# Reading a minibinder interface against a bacterial DUF493 protein

The target was a DUF493 domain-containing protein from bacteria.

Target sequence: MPDYRVKISETKEEDLEYHHYLVTAKDEKEAKKFAMRFIERFIDDDNDPDIIENGYTFYNKAVIVKIKSIKETTKEKFKEFLLKLHTINMT

Starting binder: SYEFYGVSPEDQVFIRFMEKIVRENGGKISAEKADKYIEEFKKEVEKVNKDEEVVEEWVENFEKTIQTLKNSPEAFKLLEELIKELDNL

The two are predicted to dock like this:
């Protein structure tokens, strides 16, 4: 089964953050379903969730969480990236 | 079945901050911004790990990385290339 890098944007009133995940799925459509299910884990009784295209809003749109991109990759490529990232301080 | 893996919560914070540094700076980090990133990184790592020794180790590694990025344009350019690689896998 292929691996997919999923990029999720989280916008808060004053800040933008990107989150990067790997997911194993048979195709991109299934990877998107898994990414949406992951975002849904943040739903609770107090955060006023609303579904949108490719994501959710919370707290009456004060927080917006969206799937930004999904791209096929490999576990080995992502591990190599992490190694390079953690060795920057040796340059 | 599916898996959301293979990054520790601390690694996820680290990646998020490296991406943020590239996005918010134009190839150079001021001393003031460096101090702010370190303070924010500590707060975020504390949310995902309650072991003080583990948090301190992550913060020390992040501080070392930030100092390298502040003092070396070549290191900052390498980070920019890595973040671009992440986006274009």
């Amino acid at each position: 089964m292929p691996d997919y890098r999923v990029k999720i944007s989280e916008t808060k009133e004053e800040d933008l953050e990107y989150h990067h995940y790997l997911v194993t799925a048979k195709d991109e459509k299934e990877a998107k379903k898994f990414a949406m299910r992951f975002i849904e884990r943040f739903i609770d009784d107090d955060n006023d969730p609303d579904i949108i295209e490719n994501g959710y809003t919370f707290y009456n749109k004060a927080v917006i969480v969206k799937i930004k991109s999904i791209k096929e990759t490999t576990k080995e490529k992502f591990k190599e990236f992490l190694l390079k990232l953690h060795t920057i301080n040796m340059t | 079945s599916y898996e959301f893996y293979g990054v520790s919560p601390e690694d996820q914070v680290f990646i998020r901050f490296m991406e943020k540094i590239v996005r918010e700076n134009g190839g150079k980090i001021s001393a003031e911004k460096a101090d702010k990133y370190i303070e924010e990184f500590k707060k975020e790592v504390e949310k995902v790990n309650k072991d003080e020794e583990v948090v301190e180790e992550w913060v020390e590694n992040f501080e070392k990385t930030i100092q390298t990025l502040k003092n070396s344009p070549e290191a900052f350019k390498l980070l920019e290339e890595l973040i671009k690689e992440l986006d274009n896998l």

Every structure and outcome described here came from a model's prediction, and none was measured in an experiment.

## 1. L82F + L86F + N88L

We began in the binder's fourth helix with L82F + L86F + N88L, and predicted binding was reduced. Binder Leu82 had rested against target Lys84, Leu85 and Ile88, and phenylalanine there lost Leu85. At binder position 86, the ring kept target Arg5 and Phe81 but gave up His20 and Phe78. Binder residue 88 stayed peripheral. Leucine may have fitted this surface better than a rigid ring, though no substitution was tested alone.

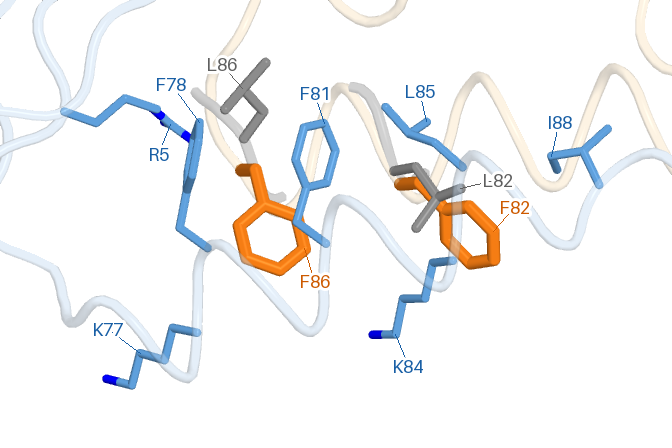
L86F and L82F, with old side chains in gray, new ones in orange and target residues, including Phe78, Phe81 and Leu85, in blue. Each close-up shows one of several predicted models, with close polar atoms joined by dashes; a bond that most other predictions lack is treated as absent in the text.

## 2. N61H

With N61H, in the third helix, predicted binding was essentially unchanged. Binder Asn61 had formed a hydrogen bond with target Asn89, whereas histidine bonded to target His86 and lay against it. That looked like an even exchange of polar partners, and the starting design remained the parent sequence.

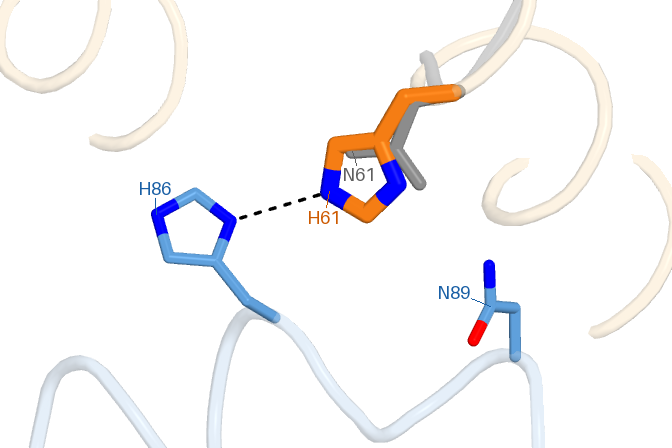
N61H beside target His86 and Asn89.

## 3. R16K + T68K + L86R

The variant R16K + T68K + L86R ranked lower than the parent sequence. Binder Lys16 preserved the salt bridge to target Glu17 but lost His19, and binder Lys68 added a hydrogen bond to the backbone of target Thr91. Binder Arg86 bonded to target His20, yet it left Phe78 and brought positive charge close to target Arg5 and Lys7. Repulsion was a plausible cost, although its share could not be separated from the other changes.

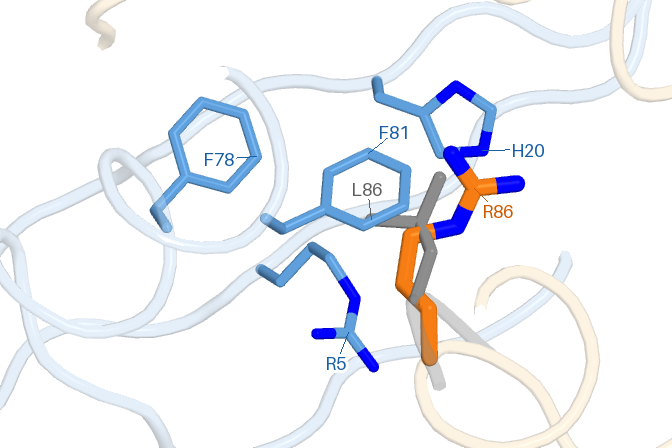
L86R among target Arg5, His20, Phe78 and Phe81.

## 4. Q12N

Shortening a first-helix side chain with Q12N left predicted binding about where it was. Like glutamine, binder Asn12 hydrogen-bonded to the backbone of target His20 and touched Tyr21, and it also bonded to target His19. An extra hydrogen bond need not pay, since polar groups give up water to form it. The substitution was not kept.

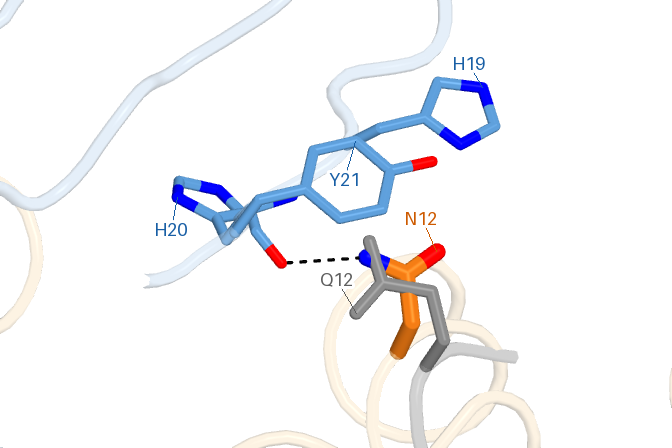
Q12N with target His19, His20 and Tyr21.

## 5. A75E + L78Y + L82H

Back in the fourth helix, A75E + L78Y + L82H was predicted to impair binding. Binder Glu75 remained at the margin, while Tyr78 settled against target Ile88. Binder His82 lost the leucine's contact with that isoleucine and bonded to the backbone of target Phe81. A polar ring may have suited this largely hydrophobic patch poorly, but again Leu82 had not been replaced on its own.

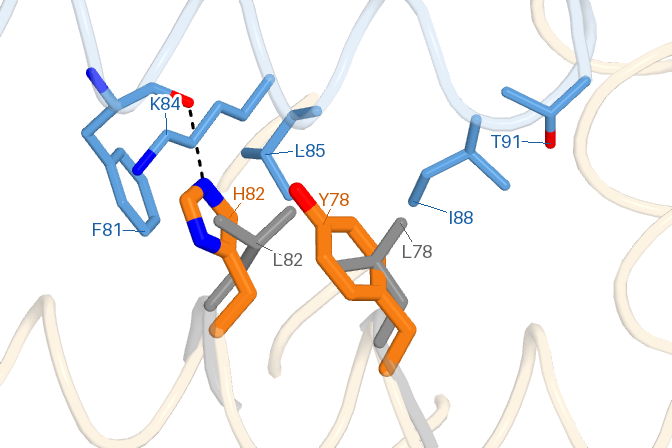
L82H and L78Y near target Phe81, Lys84, Leu85 and Ile88.

## 6. E3N + F4Y + Q12F

With E3N + F4Y + Q12F, the modelled interaction got stronger, and this variant became the parent sequence. Binder Phe12 traded the glutamine's backbone hydrogen bond for a place among the rings of target His20, Tyr21 and Phe78. In the binder's opening loop, neither Asn3 nor Tyr4 held a lasting contact, although Phe4 had touched target Tyr21, Ala35 and Phe38. Aromatic packing at position 12 may have helped, but the loop's contacts changed at the same time.

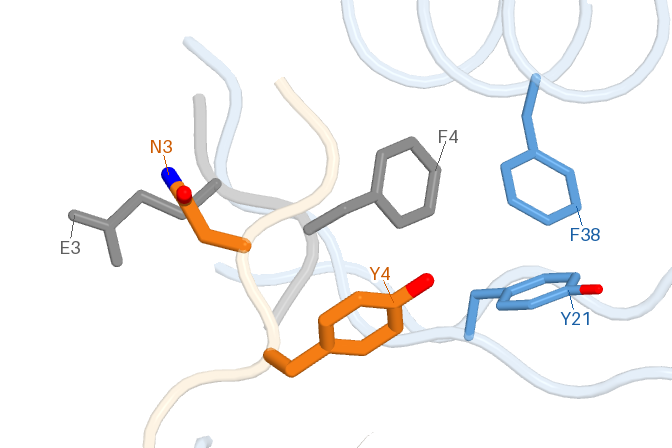
F4Y and E3N with target Tyr21 and Phe38, the old binder laid onto the new pose.

## 7. Y4F + Y5G + N61H

Next came Y4F + Y5G + N61H, which scored above the parent sequence and replaced it. The restored binder Phe4 now leaned on target His86, and binder His61 bonded to that same histidine in place of target Asn89. Gly5 shed the tyrosine's contact with target Lys75, and binder Arg16 lost its salt bridge to target Glu17. Since N61H alone had been neutral earlier, a more flexible loop was one possible explanation.

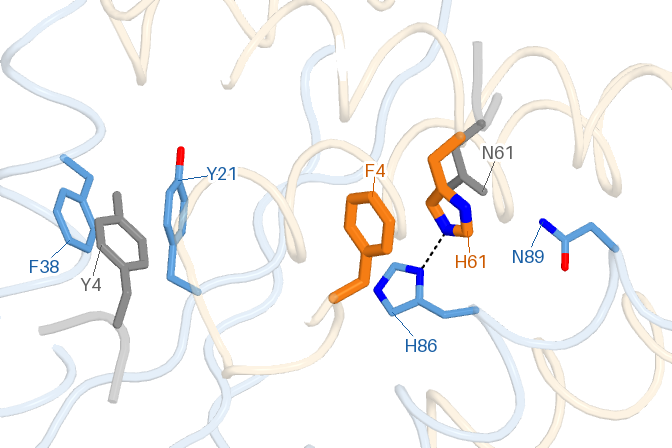
N61H and Y4F with target Tyr21, Phe38, His86 and Asn89.

## 8. T65A

The single substitution T65A reduced predicted binding. Both threonine and alanine at this third-helix position only grazed target Ile88 and Asn89, so the local contacts did not explain the result. Elsewhere there were gains and losses, including the separation of binder Leu79 from target Ile88. Thr65 stayed.

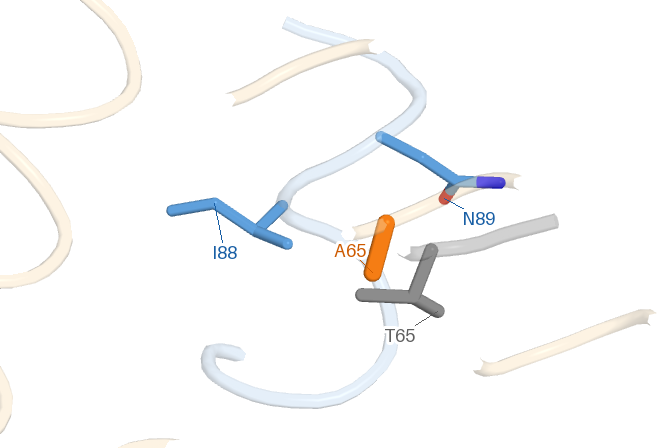
T65A beside target Ile88 and Asn89.

## 9. I15L + W58T + L89R

Under I15L + W58T + L89R, the modelled interaction got weaker. Binder Leu15 kept target Phe81 and exchanged Leu82 for His20, Phe78 and Leu85. Meanwhile, binder Thr58 no longer reached target His86 as tryptophan had, and binder Arg89 abandoned the leucine's place against target Phe78 and Phe81. Those losses of packing may have outweighed anything gained at position 15.

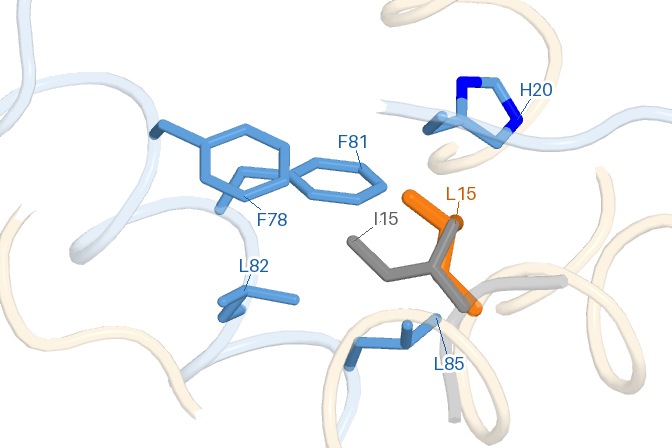
I15L among target His20, Phe78, Phe81, Leu82 and Leu85.

## 10. F14A + L79A + L82V

The combination F14A + L79A + L82V scored below the parent sequence. Each substitution made a hydrophobic side chain smaller. Binder Ala14 scarcely reached target Leu85 and His86, which phenylalanine had covered. Binder Ala79 drew back from target Ile88, and Val82 lost it too while picking up target Phe81. Taken together, the changes suggested that this stretch of the target needed fuller nonpolar cover.

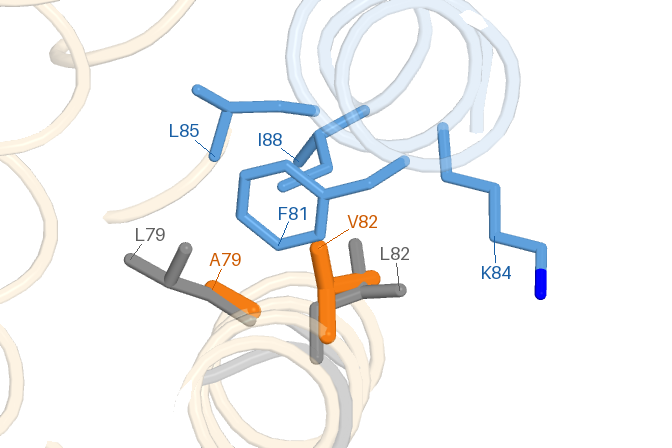
L82V and L79A with target Phe81, Lys84, Leu85 and Ile88.

## 11. F4Y + F12Q + H61N

The variant F4Y + F12Q + H61N ranked about level with the parent sequence and was not adopted. Binder Tyr4 left target His86, Gln12 only brushed target His20 and Tyr21, and Asn61 returned to target Asn89. A new hydrogen bond from binder Tyr2 to target Arg41 may have compensated. The result cautioned against giving Phe12 or His61 sole credit for the earlier gains.

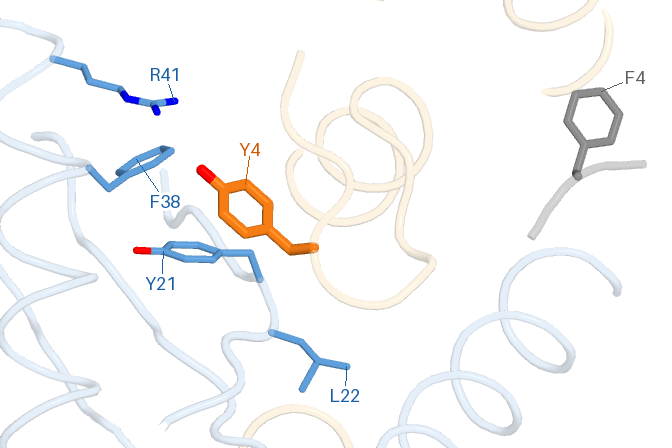
F4Y with target Tyr21, Leu22, Phe38 and Arg41, the old binder superimposed on the new pose.

## 12. F12Y

Adding a hydroxyl through F12Y improved predicted binding, and Tyr12 entered the parent sequence. The ring stayed among target His20, Tyr21 and Phe78, while simple contact with target Leu22 gave way to a hydrogen bond with its backbone. Binder Arg16 also recovered its salt bridge to target Glu17. Tyrosine probably suited the site because it served both the aromatic cluster and the polar backbone of the strand.

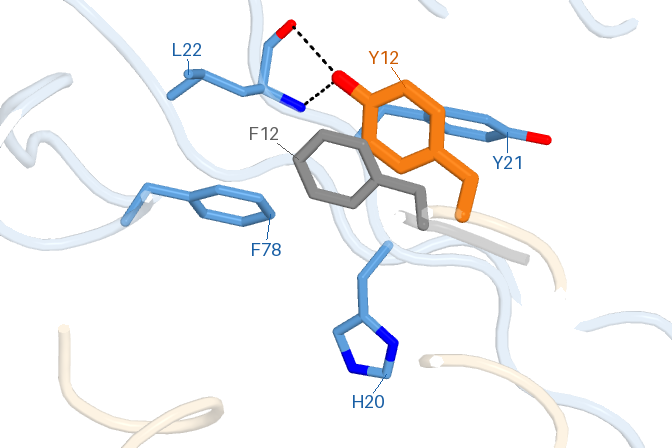
F12Y among target His20, Tyr21, Leu22 and Phe78.

## 13. E19D

E19D made no appreciable difference to predicted binding. The shorter acid in the binder's first helix still lay against target Tyr18 and added a hydrogen bond to target His20. Either length seemed acceptable here, and the parent sequence kept Glu19.

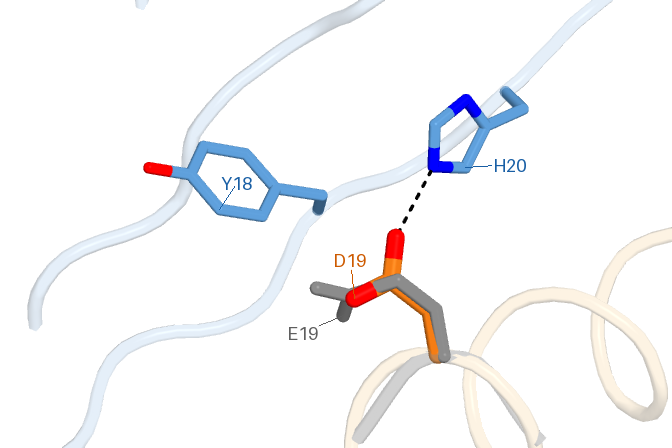
E19D next to target Tyr18 and His20.

## 14. Y12Q

When Y12Q restored the starting residue, the design ranked lower. Binder Gln12 held on to target Tyr21 but lost His20, Phe78 and the backbone hydrogen bond to Leu22. Because this substitution came alone, it directly supported a preference for tyrosine, presumably for its combination of ring and hydroxyl.

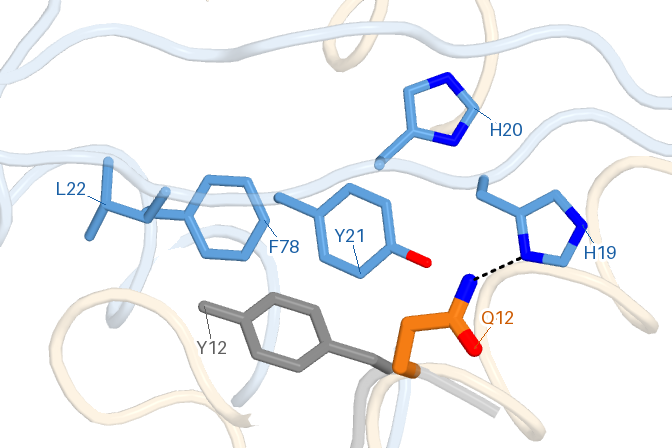
Y12Q with target His19, His20, Tyr21, Leu22 and Phe78.

## 15. S1Q + Y12Q + W58R

Predicted binding fell with S1Q + Y12Q + W58R. Binder Gln12 again retained only target Tyr21, and binder Arg58 hardly met target His86, where tryptophan had rested. At the binder's tip, Gln1 merely skimmed target Phe38 and Arg41. Losing Tyr12 could have accounted for the drop, so the effects of the other substitutions remained uncertain.

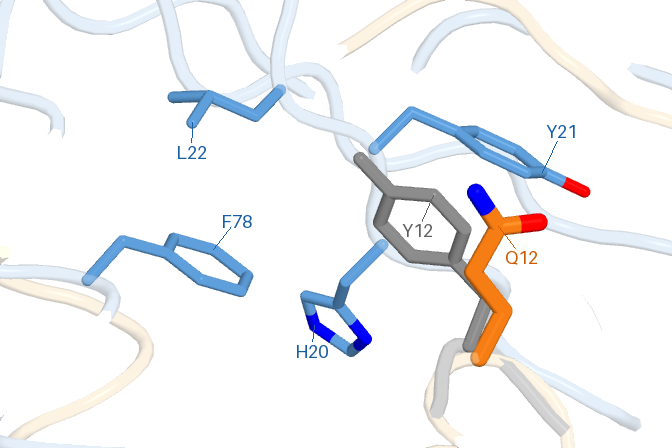
Y12Q beside target His20, Tyr21, Leu22 and Phe78.

## 16. M18V

M18V, in the first helix, scored far below the parent sequence. Binder Met18 had lain against target Leu85, which the shorter valine could hardly reach, and no other contact changed. The size of the drop suggested that methionine's reach mattered greatly. Valine also branches close to the backbone and favors helices less, which may have added to the cost.

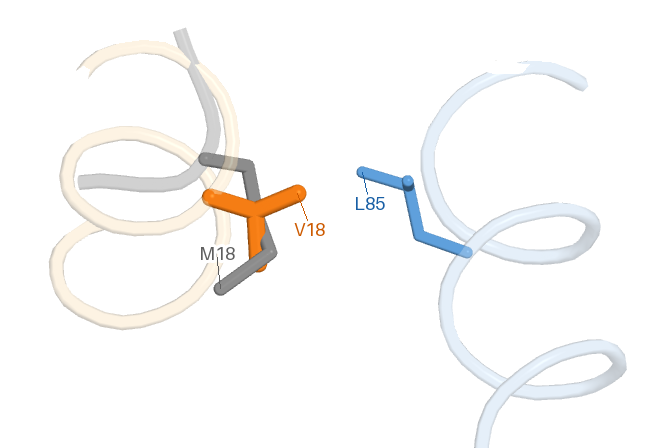
M18V opposite target Leu85.

## 17. F14Y + E19W + D87I

With F14Y + E19W + D87I, the modelled interaction became much weaker. Binder Tyr14 kept target Leu85 and His86, and binder Trp19 touched target His20 as well as Tyr18. Binder Ile87 lost the aspartate's salt bridge to target Lys7, and its backbone hydrogen bond moved from target Lys71 to Arg5. The bridge between binder Lys20 and target Asp15 also disappeared. Lost charge pairing and the bulk of tryptophan were both possible causes, and neither was isolated.

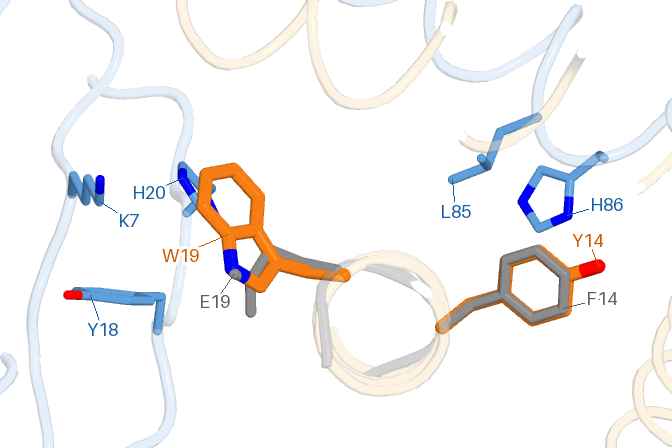
E19W and F14Y with target Lys7, Tyr18, His20, Leu85 and His86.

## What the predictions favored

The best design was variant 12, which carried E3N + Y5G + Q12Y + N61H relative to the start and ranked far above it.

Final binder: SYNFGGVSPEDYVFIRFMEKIVRENGGKISAEKADKYIEEFKKEVEKVNKDEEVVEEWVEHFEKTIQTLKNSPEAFKLLEELIKELDNL

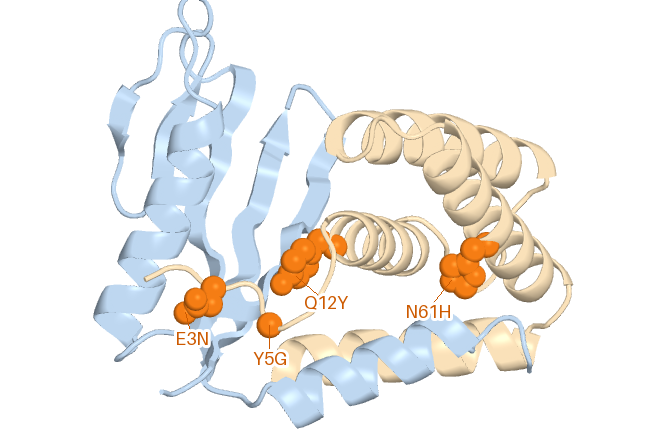
The whole final complex, with the target in pale blue, the binder in pale orange and side chains that differ from the start as orange spheres.

The predictions favored a binder whose first and fourth helices covered the hydrophobic surface formed by target Phe78, Phe81, Leu82, Leu85 and Ile88. The clearest lessons came from single substitutions. Binder position 18 did much better with long, flexible methionine against target Leu85 than with valine. Position 12 did best with tyrosine, which joined the target's aromatic cluster and bonded to the backbone of its Leu22. Binder Thr65 was also preferred to alanine, for reasons the contacts left unclear.

Grouped substitutions gave more tentative support to large aromatics at binder positions 14 and 58, near target His86, and to leucines at 79, 82, 86 and 89, with binder Ile15 lying against the middle of the hydrophobic surface. Around the rim, the best design paired binder Arg16 with target Glu17, binder Lys20 with target Asp15 and Glu17, and binder Asp87 with target Lys7. There was latitude at binder position 19, for glutamate or aspartate, and at 61, for asparagine or histidine.

The predictions argued against shrinking the hydrophobic side chains, replacing the interface leucines with rings or charges, placing positive charge near target Arg5 and Lys7, and counting on an added hydrogen bond alone to improve a design.